# A minibinder at the surface loops of a DUF4325 domain

The starting design was a 65-residue minibinder that set its first helix and second strand against a DUF4325 domain-containing protein from Gammaproteobacteria. All structures and outcomes described here were predicted by a model, and none was measured.

Target: MTIEIDIARDFSKKPFGRNELDGKYSGKRFRDEHLLPALTASDDEILTVNLDGVERGFGSSFLEEAFAGLLRQNIGYDTLKNRLRIMTSNRDYESEIWEYIDEQNERDSA

Starting binder: ETYVYDYDDEDEEPNDIAYDYLRRDFGGDIKDIEILELDEEAGEFRVRLRTRFGTREYLFRRRRR

Modelled complex:
Amino acid sequence: MTIEIDIARDFSKKPFGRNELDGKYSGKRFRDEHLLPALTASDDEILTVNLDGVERGFGSSFLEEAFAGLLRQNIGYDTLKNRLRIMTSNRDYESEIWEYIDEQNERDSA
Amino acid sequence: ETYVYDYDDEDEEPNDIAYDYLRRDFGGDIKDIEILELDEEAGEFRVRLRTRFGTREYLFRRRRR
Repeated sequence: MTIEIDIARDFSKKPFGRNELDGKYSGKRFRDEHLLPALTASDDEILTVNLDGVERGFGSSFLEEAFAGLLRQNIGYDTLKNRLRIMTSNRDYESEIWEYIDEQNERDSA
Repeated sequence: ETYVYDYDDEDEEPNDIAYDYLRRDFGGDIKDIEILELDEEAGEFRVRLRTRFGTREYLFRRRRR
């Protein structure tokens, strides 16, 4: 069973920034309103997040807050590795997301 | 370093204004844009731009008529 989130359809065509100071549709908001509820609704469902379809792409602060911020909100690293899937035509975004998640995990383990 | 953009008085939000102006000058080099400070009454806000060449701050200031 897979939970699917489409950012452009379900959240915003113009996601922007880290938090509310940057704008309405920030990485913090996406994490809190979409990612966390989807991950906590079950223990084992795959969560697929589709990044395609947004008008202006994604800034690094959005991606870092939304995805690495899951670790800061007590989602486990192994949970993300096992259940989180990034669907994107731009593989650089997927690499960037996992780099941020890995960096946050390393800081948590120090 | 702080640079200045004078922008027209529009109904757009600061992040839309920043993106539109910075995209014209920096295009695909843009990695991130953040709104650092906002003074709605003055129509001013500060923006941090990160590109592959480094980080720079801009003051966006509403153009007077």

On the binder's helix, N15 lay against target F16 and hydrogen-bonded to the backbone of target D22, D16 formed a salt bridge with target R56, and Y19 rested on the same arginine. On the strand, K31, D32 and E34 met the target around S60 and S61, helped by R50 from the next strand. Binder E34 also paired with target R18, while I33 touched target F16 and I35 touched target D22.

Each round was compared with the parent, the best design up to that point. Substitutions always refer to the binder.

## The helix and the neighbouring strand

In the first round, binding to the target, given D16F, was predicted to drop sharply. The aspartate had offered a complementary charge to target R56, which a phenyl ring cannot do. Losing that salt bridge may have been the cause, but the variant had no reliable pose in which to check.

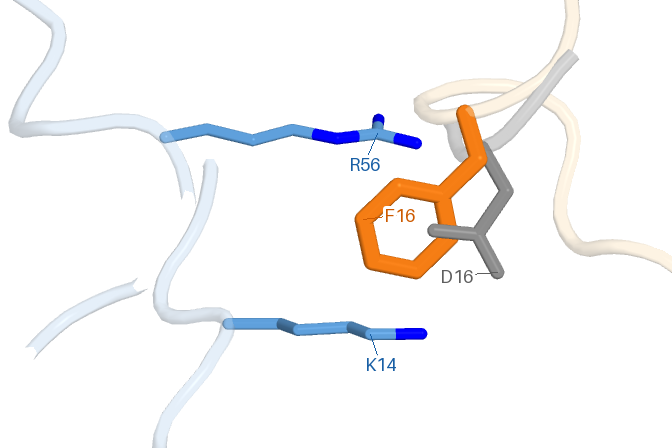
Binder substitution D16F near target K14 and R56, with the old side chain gray, the new one orange and target residues blue, as in all the close-ups. Throughout, dashed lines are the polar contacts of just the one model drawn; a bond that most other predictions lack is treated as absent in the text.

With D16F/I35M, the binder again appeared in the model to bind far less tightly. Binder I35 had lain against target D22 and hydrogen-bonded to it through the backbone. A flexible methionine there did not make up for D16F, and the complex remained unresolved.

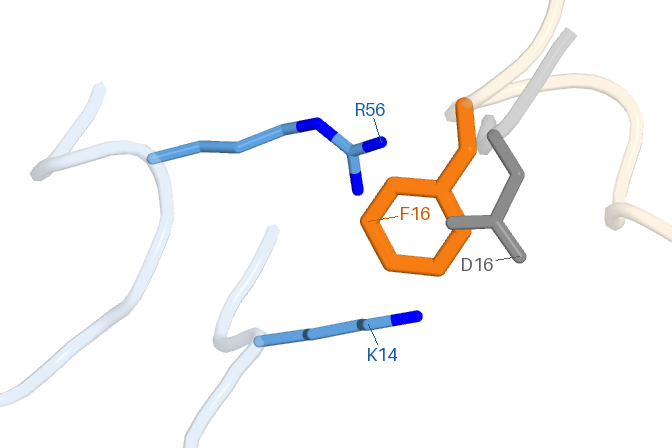
D16F from the D16F/I35M variant, with target K14 and R56.

With K31R/I35M introduced, the computed affinity held steady. Binder R31 kept the lysine's backbone hydrogen bonds to target S60, and M35 kept the contacts with target D22 while also reaching target F16. Elsewhere, binder D20 gained a salt bridge to target R56, E34 drew away from target D22 and S61, and R50 lost its bond to target S60. Gains and losses may have balanced, and the starting design remained the parent.

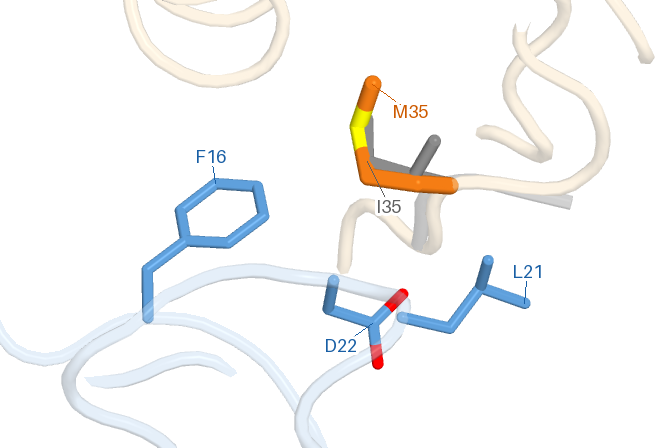
I35M beside target F16, L21 and D22.

F26Y left the predicted hold on the target as it was. Neither ring made lasting contact from this position in the helix, so the added hydroxyl apparently found no partner on the target. It was not kept.

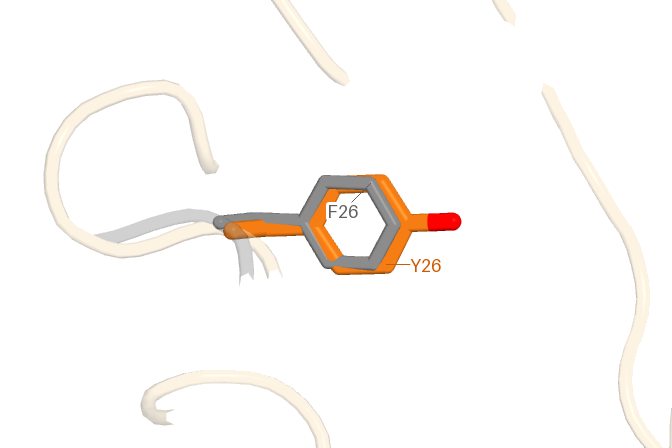
F26Y, with no target residue near enough to draw.

The N15I/D16F variant was predicted to engage the target more strongly than the parent did. Binder I15 gave up the asparagine's hydrogen bond and packed against target F16 and D22. The new phenylalanine lay against target K14, F16 and R56; lysine and arginine have long hydrocarbon stems that suit a nonpolar neighbour. Binder E12 now supplied a salt bridge to target R56, E13 bonded to the backbone of target K24, and Y19 reached target F16, although I33 lost touch with it.

Since D16F alone had fared badly, its effect depended on position 15. The isoleucine plausibly completed a nonpolar patch that seated the helix, but N15I was never tested alone. The pair was carried forward.

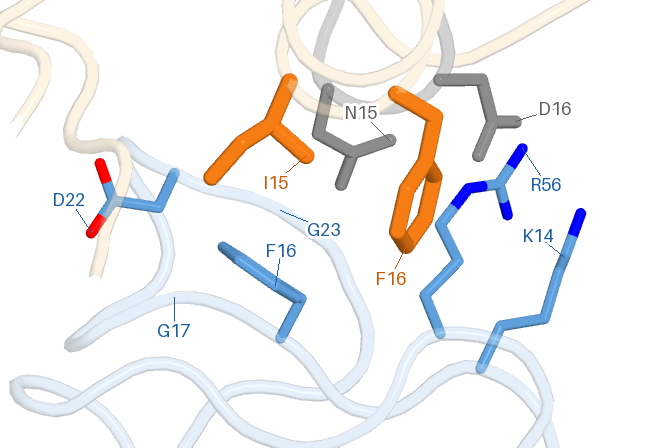
N15I/D16F among target K14, F16, G17, D22, G23 and R56.

## The strand edge and positions away from the contact

For I35Y, predicted binding deteriorated greatly against the new parent. The isoleucine on the binder's strand had packed against target L21 and D22, with a backbone hydrogen bond to the latter. Tyrosine kept only the packing on D22. Binder E12 and E13 also lost their bonds to target R56 and K24, and I15 left target D22, suggesting that the bulky ring shifted the whole binder. I35 stayed.

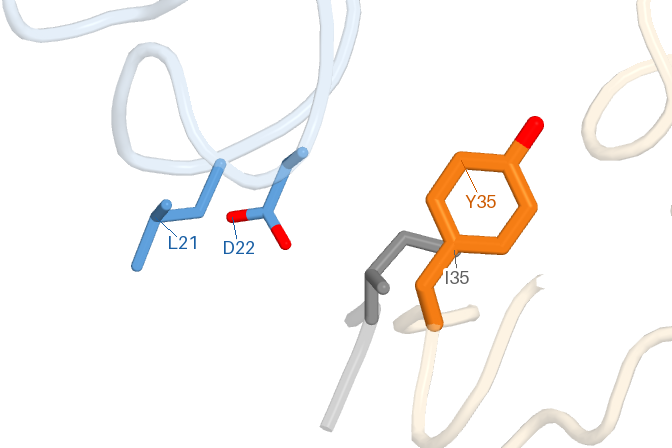
I35Y next to target L21 and D22.

Binding, given R23K/K31R, was predicted to rise, and both substitutions entered the parent. Helix position 23 had no persistent target contact with either residue. On the strand, R31 kept the backbone pairing with target S60 and added further backbone hydrogen bonding to it. That small change does not clearly explain the gain, and neither substitution can be credited alone.

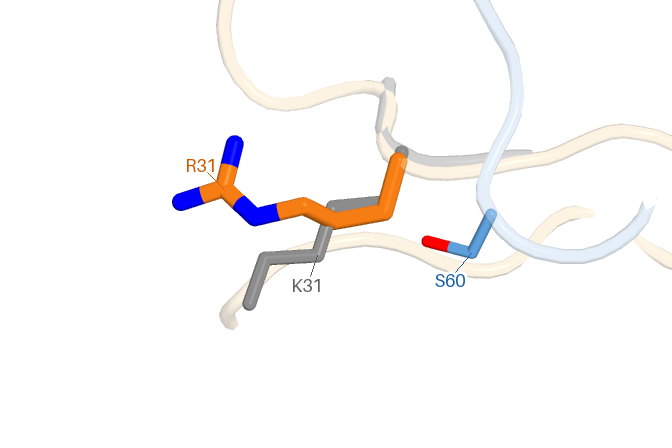
K31R beside target S60.

With Y58F, the binder appeared to bind just as tightly in the model. This position on the fourth strand made no sustained contact before or after, so removing the hydroxyl presumably cost the interface nothing. The parent was unchanged.

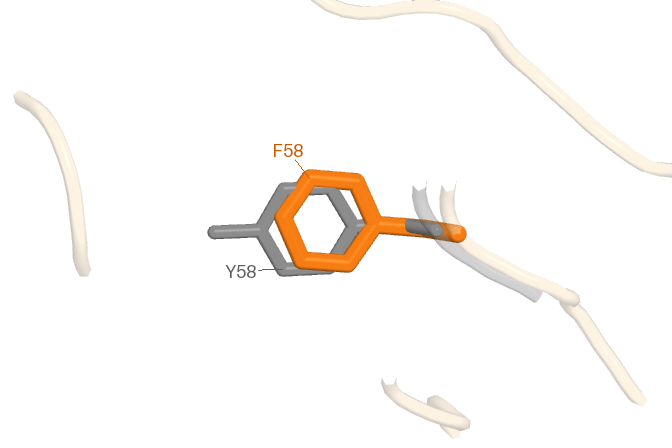
Y58F, with no target residue within drawing range.

## The helix face and its surroundings

With F16W/Y19D introduced, the computed affinity fell steeply. Binder F16 had packed against target K14, F16 and R56, while Y19 had covered target F16 and R56 and bonded to the arginine's backbone. Tryptophan may have been too large, or aspartate may have removed needed packing despite its suitable charge. No dependable pose emerged, and the two effects could not be separated.

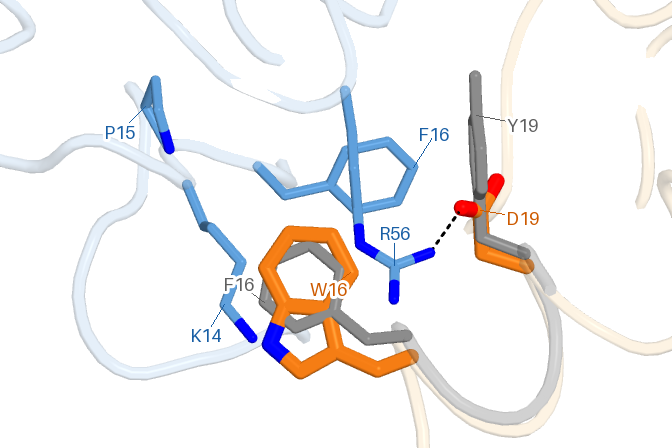
F16W/Y19D with target K14, P15, F16 and R56.

Y7E left the modelled hold on the target unaltered. Exchanging a ring for an acid is a large chemical change, but this position on the first strand had no regular target contact in either form. The parent kept its tyrosine.

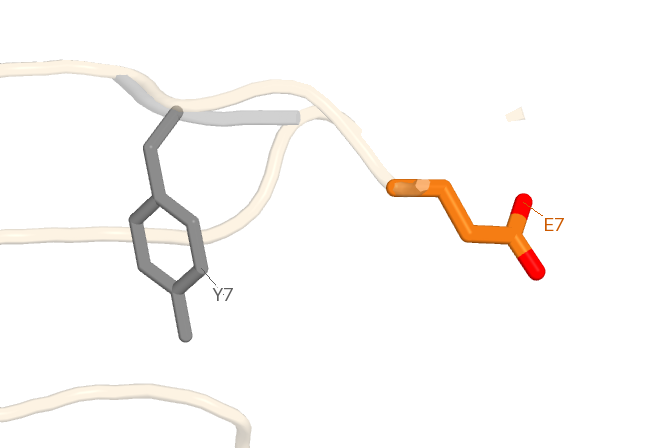
Y7E, with the old binder laid onto the new pose and no target residue close enough to draw.

The I15L/R31K variant was predicted to engage the target far less strongly than the parent did. Binder I15 had fitted against target F16 and D22, R31 had bonded to target S60 through its backbone, and the variant could not be placed with confidence. Lysine at 31 had been compatible with earlier poses, so suspicion falls on the leucine, which branches one carbon farther out than isoleucine. The round did not isolate it, however.

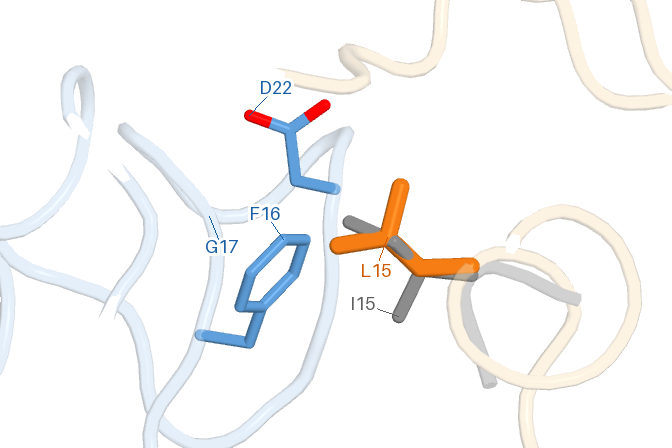
I15L near target F16, G17 and D22.

For G28D, predicted binding stayed level with the parent. The binder loop at this position formed no stable contact with either residue, so the added charge seemed to matter little. Glycine was retained.

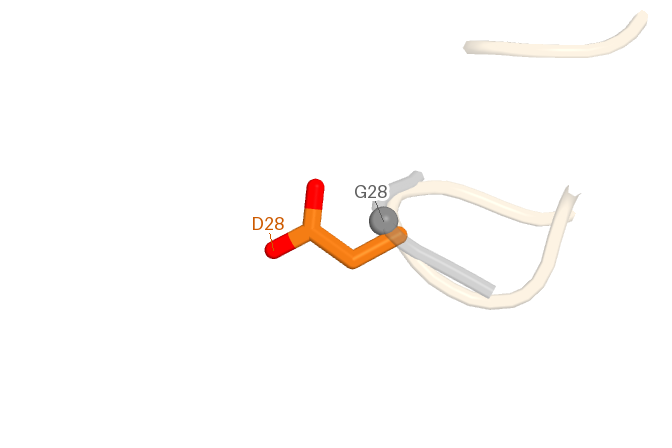
G28D, with no target residue nearby to draw.

Binding, given E12Y/F16E, was predicted to drop heavily. E12, in the loop before the binder's helix, had formed salt bridges with target K14 and R56, while binder F16 had packed against them. The variant in effect exchanged the places of acid and ring, and its pose was uncertain. This suggests that the basic patch needed each kind of side chain in a particular place, though either substitution might have caused the loss.

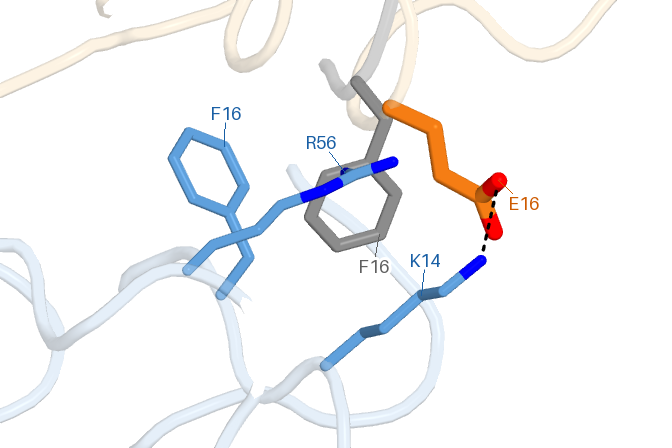
F16E with target K14, F16 and R56.

With E13A/F16S, the binder appeared in the model to bind much less tightly. Alanine could not reproduce the hydrogen bond from the E13 side chain to the backbone of target K24, and small, polar serine offered little of the phenylalanine's packing surface. Either loss could have mattered, and no trustworthy pose was available to distinguish them.

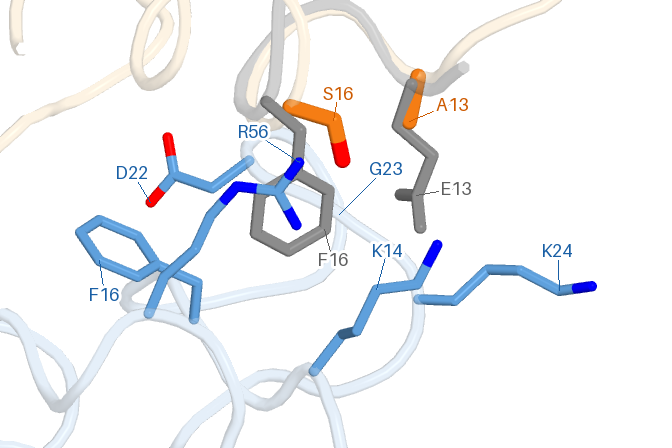
F16S/E13A laid onto the earlier design's pose, with target K14, F16, D22, G23, K24 and R56.

With F16L introduced, the computed affinity rose, and the variant became the parent. Leucine still packed against target K14 and R56 but no longer reached target F16, which binder I33 touched once more. Binder E13 settled against target G23, while E34 lost both its salt bridge to target R18 and its unfavourable proximity to target D22. The smaller nonpolar side chain may have let the surrounding surfaces fit together better.

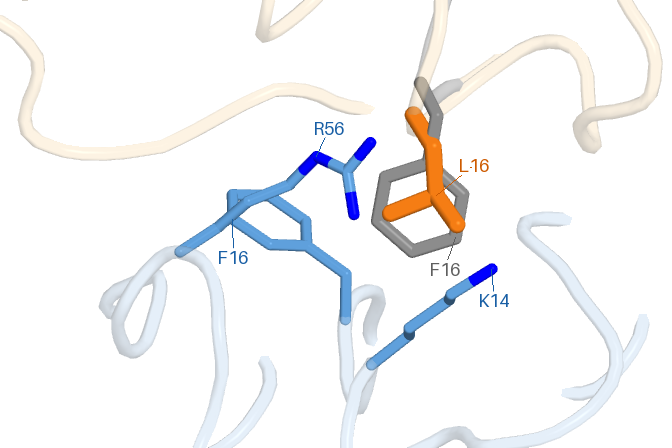
F16L beside target K14, F16 and R56.

L16Y left the predicted hold on the target much looser, and leucine stayed. Tyrosine preserved the packing against target K14 and R56 and even added a hydrogen bond to the K14 backbone, so the contacts alone do not explain the loss. Phenylalanine had been accommodated beside I15, which hints that the hydroxyl's extra length or the cost of removing its water was responsible.

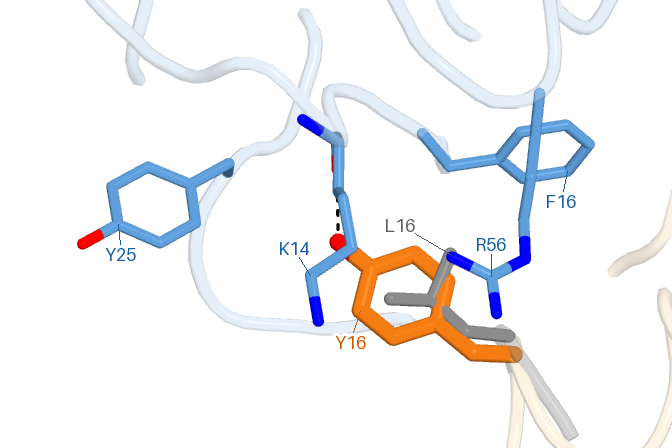
L16Y with target K14, F16, Y25 and R56.

## The strand beside target S60

The R31L variant was predicted to engage the target as strongly as the parent did, and was not adopted. Leucine made the same backbone hydrogen bonds to target S60 as arginine. Because those bonds use main-chain atoms, the positive side chain was apparently dispensable.

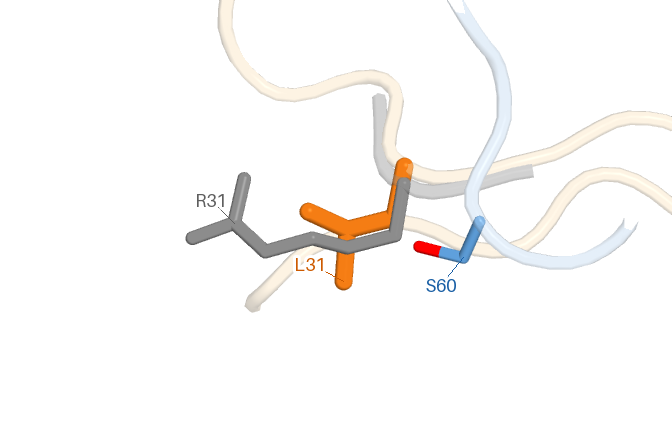
R31L next to target S60.

## The assembled interface

The best design overall was the parent established by F16L. It differed from the start by N15I/D16L/R23K/K31R, had a confidently modelled interface, and was predicted to bind far better.

Final binder: ETYVYDYDDEDEEPILIAYDYLKRDFGGDIRDIEILELDEEAGEFRVRLRTRFGTREYLFRRRRR

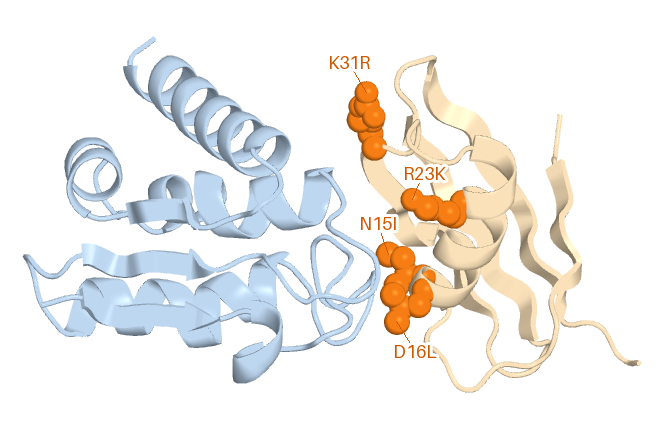
The whole final complex, with the target pale blue, the binder pale orange and side chains that differ from the start as orange spheres.

The predictions favoured a compact nonpolar patch on the binder's helix: isoleucine at 15 against target F16 and D22, leucine at 16 against target K14 and R56, and Y19 across target F16 and R56. Acids bordered this patch, with binder E12 pairing with target K14 and R56, D20 with target R56, and E13 bonding to the backbone of target K24. Support for E12, E13, Y19 and the exact shape of I15 came from paired substitutions, and D20 was never varied.

Along the strand, the models favoured backbone bonding from position 31 to target S60, with latitude in the side chain. Binder D32, also never varied, bonded to target S61, I33 lay on target F16, and an aliphatic residue suited position 35 beside target D22. The predictions argued against tyrosine at 16 or 35, and against phenylalanine at 16 while 15 remained asparagine. Tryptophan, glutamate and serine at 16 appeared only in poorly faring pairs, and single substitutions at the non-contacting positions 7, 26, 28 and 58 brought no predicted benefit.